Researcher: A tyrosine on one of the target's strands offers a binder both a ring to lean on and a hydroxyl to hydrogen-bond with. The target is a peptidase S24/S26A/S26B/S26C domain-containing protein from Alphaproteobacteria, and the design is a 63-residue minibinder.

Target sequence: MATGQSSFFEPPVPASALKHPDLRIQQVLCDAMEPTYRRGRDYVMVLPVDRYQYPSIYVIELCGEPIIRRVERRLDGRYEIMTDRKEYSNHFLTHQEFNDCVLGIVVADIKVRDERMIREVTQ

Starting binder: NSIKVEVDITGNERAYELLLKSFFPGRELTEEDIEAALKEIEKMLERIKEQVVRIILERALNQ

The predicted pose of the binder on its target:
Amino acid sequence: MATGQSSFFEPPVPASALKHPDLRIQQVLCDAMEPTYRRGRDYVMVLPVDRYQYPSIYVIELCGEPIIRRVERRLDGRYEIMTDRKEYSNHFLTHQEFNDCVLGIVVADIKVRDERMIREVTQ
Amino acid sequence: NSIKVEVDITGNERAYELLLKSFFPGRELTEEDIEAALKEIEKMLERIKEQVVRIILERALNQ
């Protein structure tokens, strides 16, 4: 029974069988995350999730629009929704409220340098 | 080419781990799985760079 290399000897899934994640690119459209992200210049790579993963930067839906915020679970179980720019107010959501509005987690920063515009930056 | 795009997995080891797991949902990663996913991540980053360049150029044409 060489063909009976039994089912408990299943090999690892080969690379050709990988499932590619549904990654999204989101432009930073607000200054709320300065200096971490620059409005109108930076992008983020977003992995869709339906719940909190770990302290990180997330995309959440506010009034029908995606916004980018730093999120941290507090000891009382609520999620603190923070901006990196000090002029904005922090907010708290319950576990259920966060799960209802989360769209994804930022997994990569996309930094853009346009050499046509470098001359203006270095003046 | 005048546009340079850099893509950095956010400086959190957990983001990298989450990405690796997304290629193999629901199971533990073997060393072979990790190597395969790393190669696919590199391909994905190159495609993303190209996509971002296209987005930027498209917006410049629409201004």
């Amino acid at each position: 029974m060489a063909t009976g290399q039994s089912s408990f000897f299943e090999p690892p899934v080969p690379a050709s069988a990988l499932k590619h994640p549904d990654l999204r690119i989101q432009q930073v459209l607000c200054d709320a995350m300065e200096p971490t992200y620059r409005r109108g210049r930076d992008y983020v790579m977003v992995l869709p999730v339906d719940r909190y993963q770990y302290p990180s930067i997330y995309v959440i839906e506010l009034c029908g629009e995606p916004i980018i915020r730093r999120v941290e679970r507090r000891l009382d179980g609520r999620y603190e929704i923070m901006t990196d720019r000090k002029e904005y107010s922090n907010h708290f959501l319950t576990h259920q409220e966060f799960n209802d509005c989360v769209l994804g987690i930022v997994v990569a920063d996309i930094k853009v340098r346009d050499e046509r515009m470098i001359r203006e930056v270095t003046q | 080419n005048s546009i340079k795009v850099e893509v950095d997995i956010t400086g959190n080891e957990r983001a990298y781990e989450l990405l690796l797991k997304s290629f193999f949902p629901g199971r533990e990663l073997t060393e072979e799985d990790i190597e395969a996913a790393l190669k696919e991540i590199e391909k994905m980053l190159e495609r993303i760079k190209e996509q971002v360049v296209r987005i930027i150029l498209e917006r410049a044409l629409n201004q």

How do they meet?

Modeller: All structures and effects on binding here are computed predictions, with no laboratory measurement behind them. The binder's strand pairs with the target strand running through D109, K111 and R113. Its first helix lies against target Y54, L47 and V107. Its second covers target L23, I25 and M45 and reaches that tyrosine, Y43. Each trial mutates the running best and is compared with it.

Researcher: Does the V7L variant hold on to the target more tightly?

Modeller: Seemingly not; its predicted grip loosens. Either side chain on the binder's strand touches target I110, but with leucine, binder D8 sits near the like-charged target D109, and binder F23 loses its backbone hydrogen bond to target K19. The extra bulk may nudge the binder out of position.

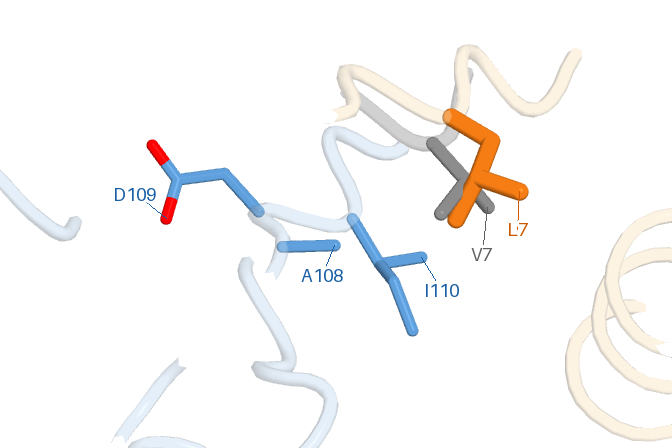
V7L with target A108, D109 and I110, showing the old side chain in gray, the new in orange and target residues in blue. Throughout, dashed lines are the polar contacts of just the one model drawn; some don't hold up in repeat predictions, and the text doesn't count them.

Researcher: Summarise the binding consequence of D8T.

Modeller: Essentially unaltered binding is predicted, so D8 stays. This strand position switches its backbone hydrogen bond from target D109 to K111, and binder K4 and E6 likewise slide two residues along. Binder V7 leaves target I110. The shifted pairing apparently serves about as well.

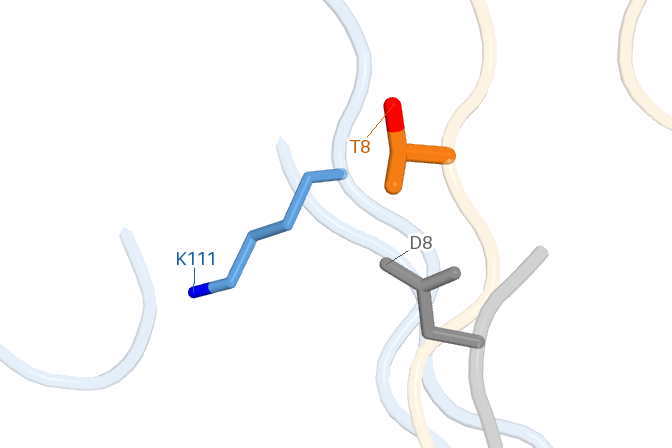
D8T with target K111, the old binder overlaid on the new pose.

Researcher: Does L18Y in the binder sacrifice binding strength?

Modeller: Yes, predicted strength drops. The leucine, in the first helix, rests against target L47, Y54 and I105. Tyrosine keeps those and adds V49 and Q53, but its larger, more polar ring may suit this greasy patch less well.

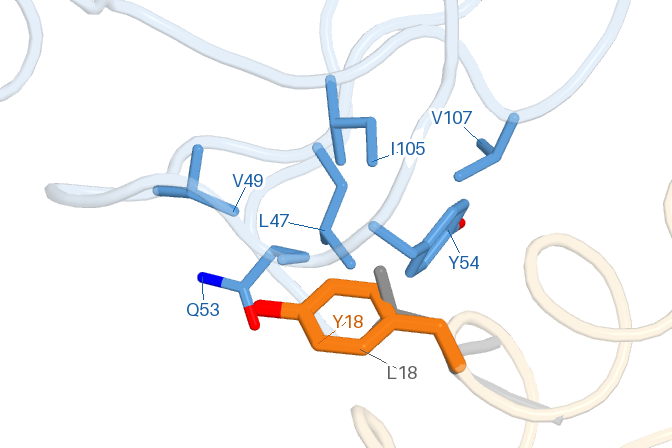
L18Y among target L47, V49, Q53, Y54 and I105.

Researcher: With R27F, does the binder become less sticky toward the target?

Modeller: Yes, far less sticky in the prediction, with no reliable bound arrangement. Binder R27 sits in a loop without a consistent target partner, so the contacts don't explain this. The loop's own shape may depend on the arginine.

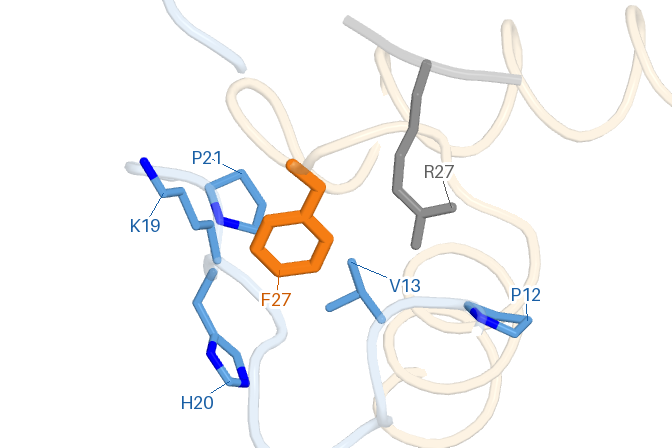
R27F overlaid on the earlier design's pose, with target P12, V13, K19, H20 and P21.

Researcher: Does I56L tighten the hold?

Modeller: Seemingly not; the modelled hold weakens. In the second helix, isoleucine touches target Y43 and V112, whereas leucine keeps only V112. The two are equal in size, which suggests that where the side chain branches matters.

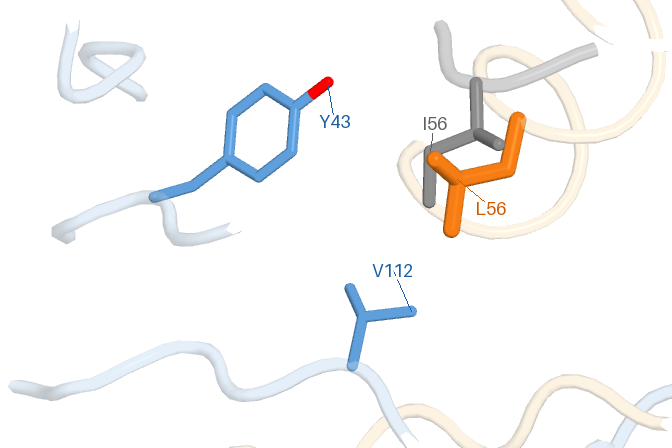
I56L beside target Y43 and V112.

Researcher: What is the consequence of K4E for binding?

Modeller: Enhanced binding is predicted, and K4E enters the running best. This strand position keeps its backbone hydrogen bond to target R113. Replacing a positive charge with a negative one near that arginine plausibly helps, though no new salt bridge appears.

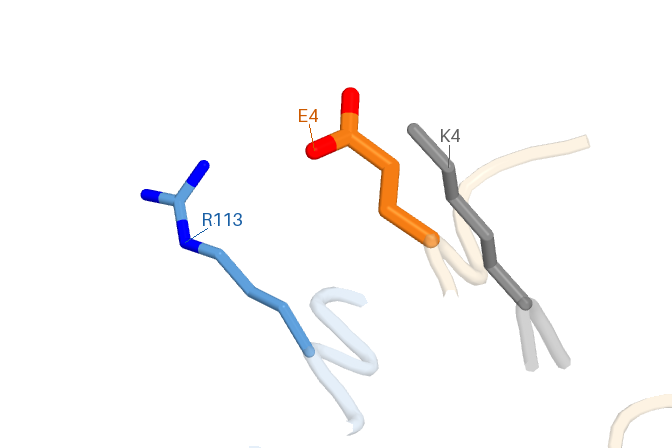
K4E beside target R113.

Researcher: Does R47E cost any strength?

Modeller: Yes, computed strength falls. Binder R47, in the second helix, has no lasting target contact, and glutamate only grazes target A17. Elsewhere, some contacts form, but binder S22 and F23 come away from target P21, and F23 also from target L18. The harm may therefore be indirect.

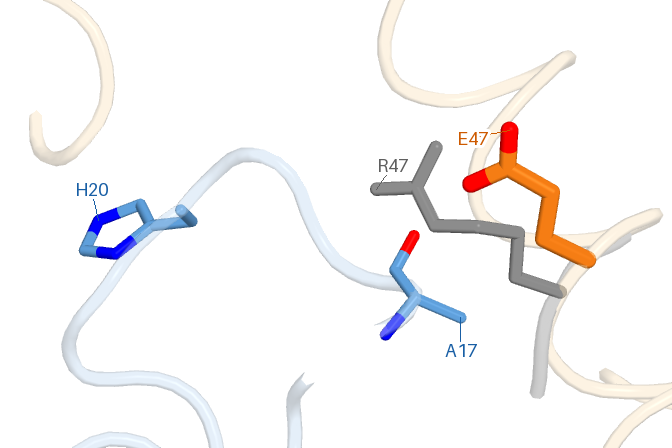
R47E with target A17 and H20.

Researcher: Is the binder less sticky with I48T?

Modeller: No, it is predicted to be stickier, and I48T is carried forward. Threonine in the second helix retains target I25 and M45 and adds I110, while binder M44 now reaches target M45. A smaller branched side chain may let the helix settle more snugly.

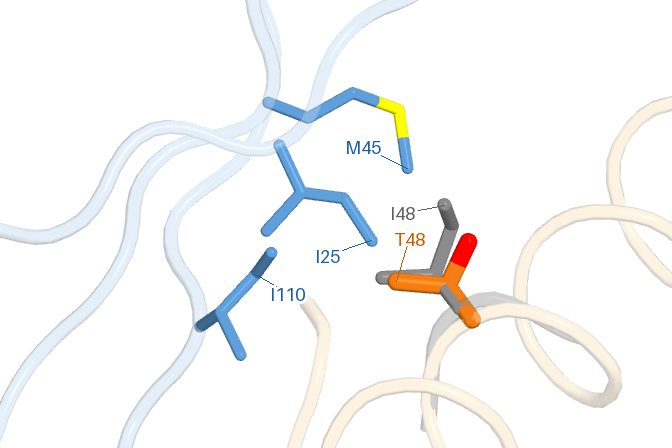
I48T among target I25, M45 and I110.

Researcher: Does the I56Y variant grip more tightly?

Modeller: Apparently not; its predicted grip slackens. In the running best, binder I56 now touches only target V112. Tyrosine adds target Y43 and M117 and hydrogen-bonds to the backbone of G40 and R41. However, binder Q51 and V52 lose target I25, so the ring may lever the helix away.

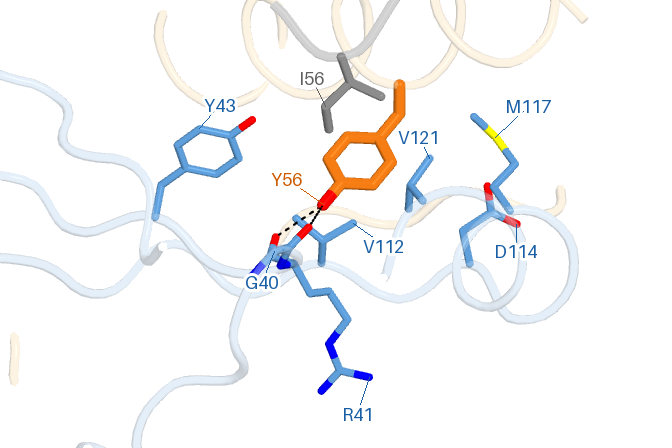
I56Y with target G40, R41, Y43, V112 and M117.

Researcher: Sum up what I56V does to binding.

Modeller: Predicted binding is about the same, and the running best stands. Valine preserves the contact with target V112. Like isoleucine, and unlike leucine or tyrosine, it branches at its first side-chain carbon, which may be what this position prefers.

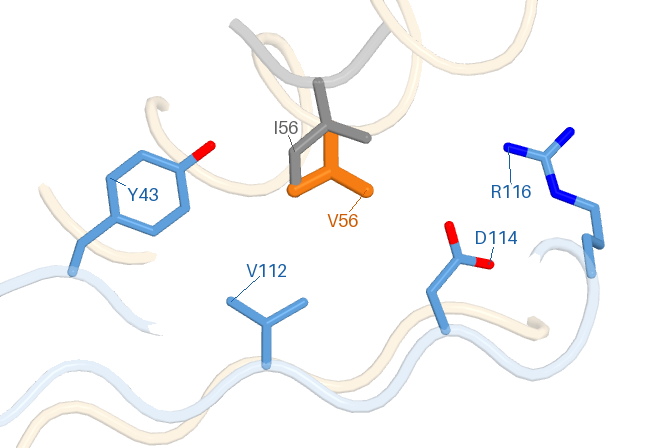
I56V with target Y43, V112, D114 and R116.

Researcher: Does R59E sacrifice strength?

Modeller: No, modelled strength is roughly preserved, though the mutation is not kept. Binder R59, late in the second helix, hydrogen-bonds to target Y43, while glutamate merely brushes Q27 and Y43. That bond seems to contribute little.

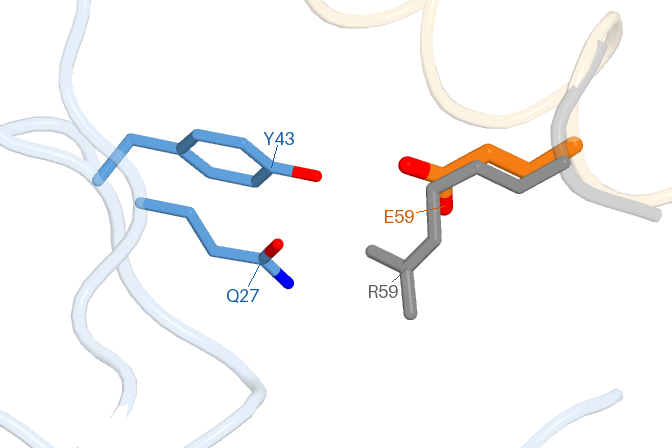
R59E near target Q27 and Y43.

Researcher: Does A15V make the binder less sticky?

Modeller: No, it is expected to be about equally sticky, so the running best is unchanged. This first-helix position keeps its backbone hydrogen bond to target Y54. Valine adds nonpolar contact with Y54 and V107, without an evident benefit.

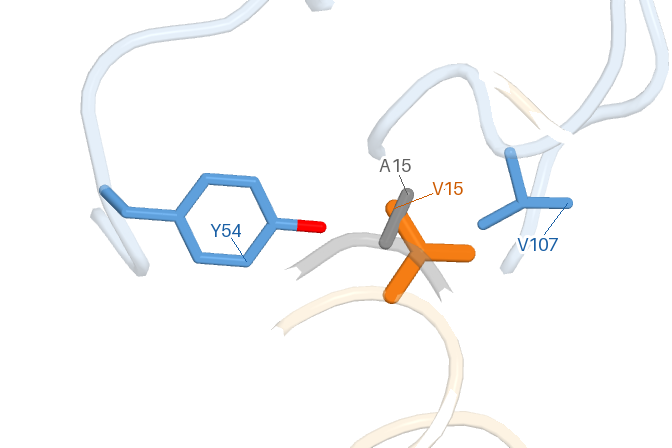
A15V beside target Y54 and V107.

Researcher: Does R59H give a firmer hold?

Modeller: Seemingly not; the predicted hold stays similar, and arginine remains. Histidine gives up the hydrogen bond to target Y43 and finds no regular partner, again suggesting that the bond is dispensable.

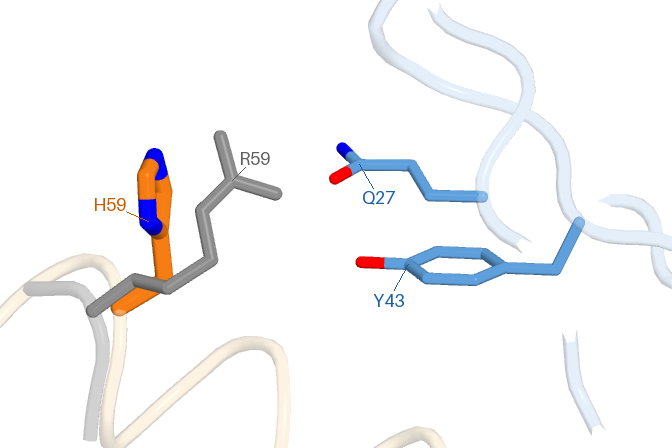
R59H with target Q27 and Y43.

Researcher: How would you summarise E32D?

Modeller: Little change in computed binding, and it is not adopted. Neither acid at this second-helix position stays in touch with the target, so shortening it plausibly matters little. Binder N1 picks up target R116, to no clear effect.

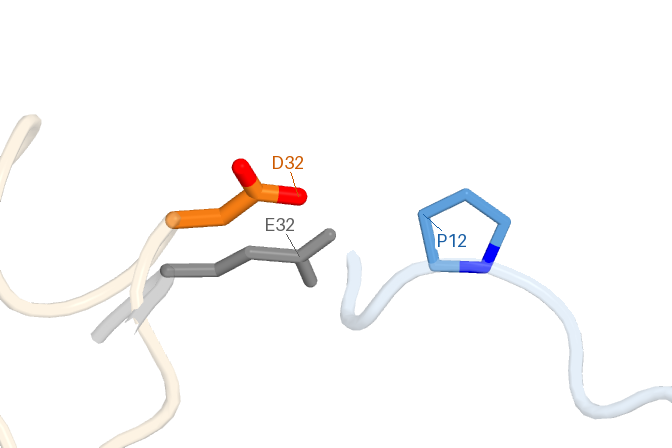
E32D with target P12.

Researcher: Does F23R+F24V+V52A give up binding strength?

Modeller: Yes, a great deal in the prediction, and no dependable complex emerges. Beforehand, binder F23, ending the first helix, lies against target L18, H20 and P21, with a backbone hydrogen bond to K19. Binder F24, in the following loop, also touches target L18, and V52 in the second helix meets target I25, Y43 and I110. Losing so much hydrophobic surface is a likely cause, but no single mutation can be blamed.

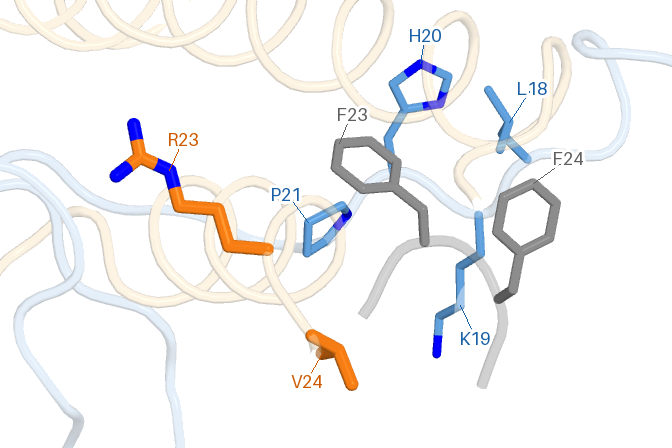
F23R+F24V overlaid on the earlier design's pose, with target L18, K19, H20 and P21.

Researcher: With A15V+M44I+I56V, does the binder lose stickiness?

Modeller: No, it is predicted to become far stickier, and all three join the running best. Binder position 15 trades its backbone hydrogen bond to target Y54 for packing against I105 and V107. In the second helix, I44 keeps methionine's partners, target L23 and M45, and V56 keeps target V112. Compact branched side chains may fit these nonpolar surfaces better together. A15V and I56V were each neutral alone and M44I has no separate trial, so the gain could come from M44I or from the combination.

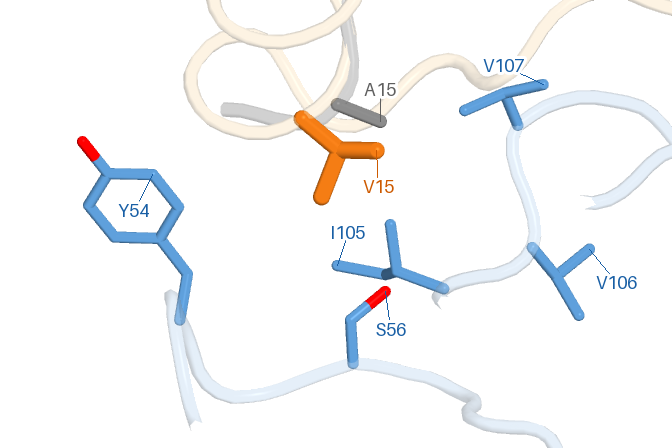
A15V with target Y54, S56, I105, V106 and V107.

Researcher: Does the T10P variant hold on more tightly?

Modeller: Seemingly not; its predicted grip loosens sharply, leaving its placement uncertain. Binder T10, in the loop after the strand, nestles against target V107 and shares a backbone hydrogen bond with it. Proline lacks an amide hydrogen and restricts the backbone, either of which could disrupt that pairing.

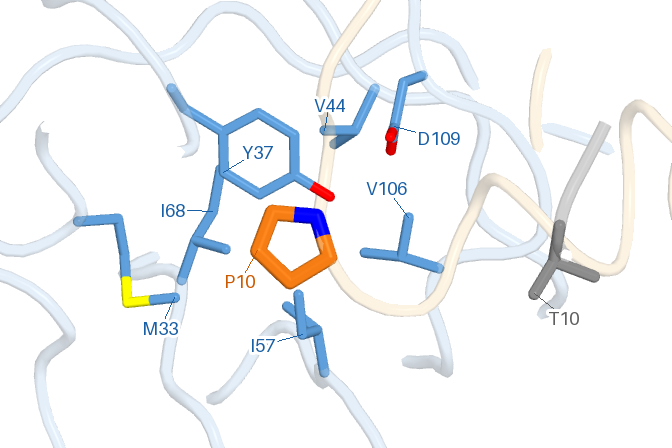
T10P overlaid on the earlier design's pose, with target residues including I57, V106 and D109.

Researcher: What does V52M mean for binding?

Modeller: Greatly reduced binding is predicted, with no convincing docked arrangement. Binder V52 sits against target Y43 and I110, and the longer methionine probably lacks room between the second helix and the target.

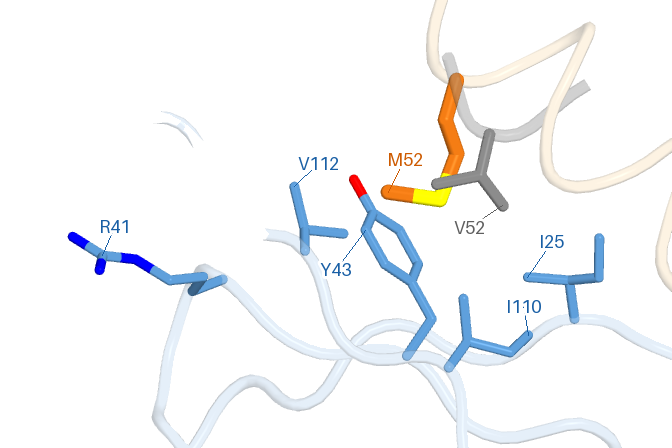
V52M overlaid on the earlier design's pose, with target I25, R41, Y43, I110 and V112.

Researcher: Which design comes out best overall?

Modeller: The one carrying K4E+A15V+M44I+I48T+I56V. Its predicted binding is far better than the starting design's, and its interface is modelled with confidence.

Final binder: NSIEVEVDITGNERVYELLLKSFFPGRELTEEDIEAALKEIEKILERTKEQVVRIVLERALNQ

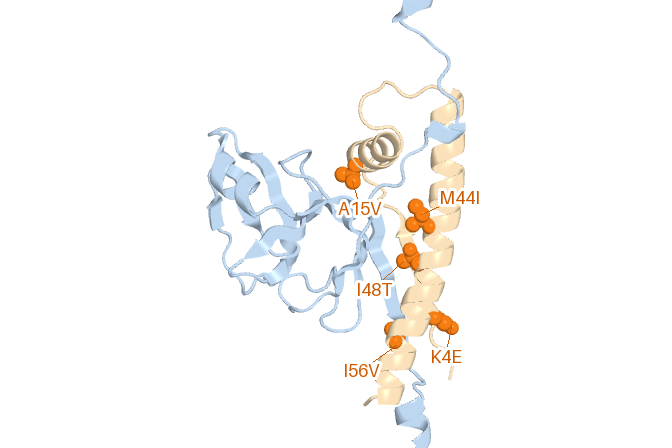
The whole final complex, with the target in pale blue, the binder in pale orange and side chains that differ from the start as orange spheres.

Researcher: So what does this target want from a binder?

Modeller: The predictions favor backbone pairing from binder E4, E6, D8 and T10 to target R113, K111, D109 and V107. Along that stretch, they prefer glutamate to lysine at position 4, and valine to leucine at 7.

They also favor compact side chains against the target's nonpolar surface. From the first helix, binder V15 and L18 cover target I105, V107 and L47. From the second, binder I44, T48, V52 and V56, all branched close to the backbone, cover target L23, I25, M45, Y43, I110 and V112. The benefit of the mutations at 15, 44 and 56 is seen only as a set. Binder F23 and F24 lay their rings on the loop around target L18 and look worth keeping, though neither is changed alone. Binder positions 32 and 59 tolerate the substitutions tried.

On the binder, the predictions argue against proline at 10, tyrosine at 18, methionine at 52, and leucine or tyrosine at 56. They also disfavor R27F and R47E, although neither arginine starts with a stable target contact. On this surface, a close fit appears to matter more than reaching additional residues.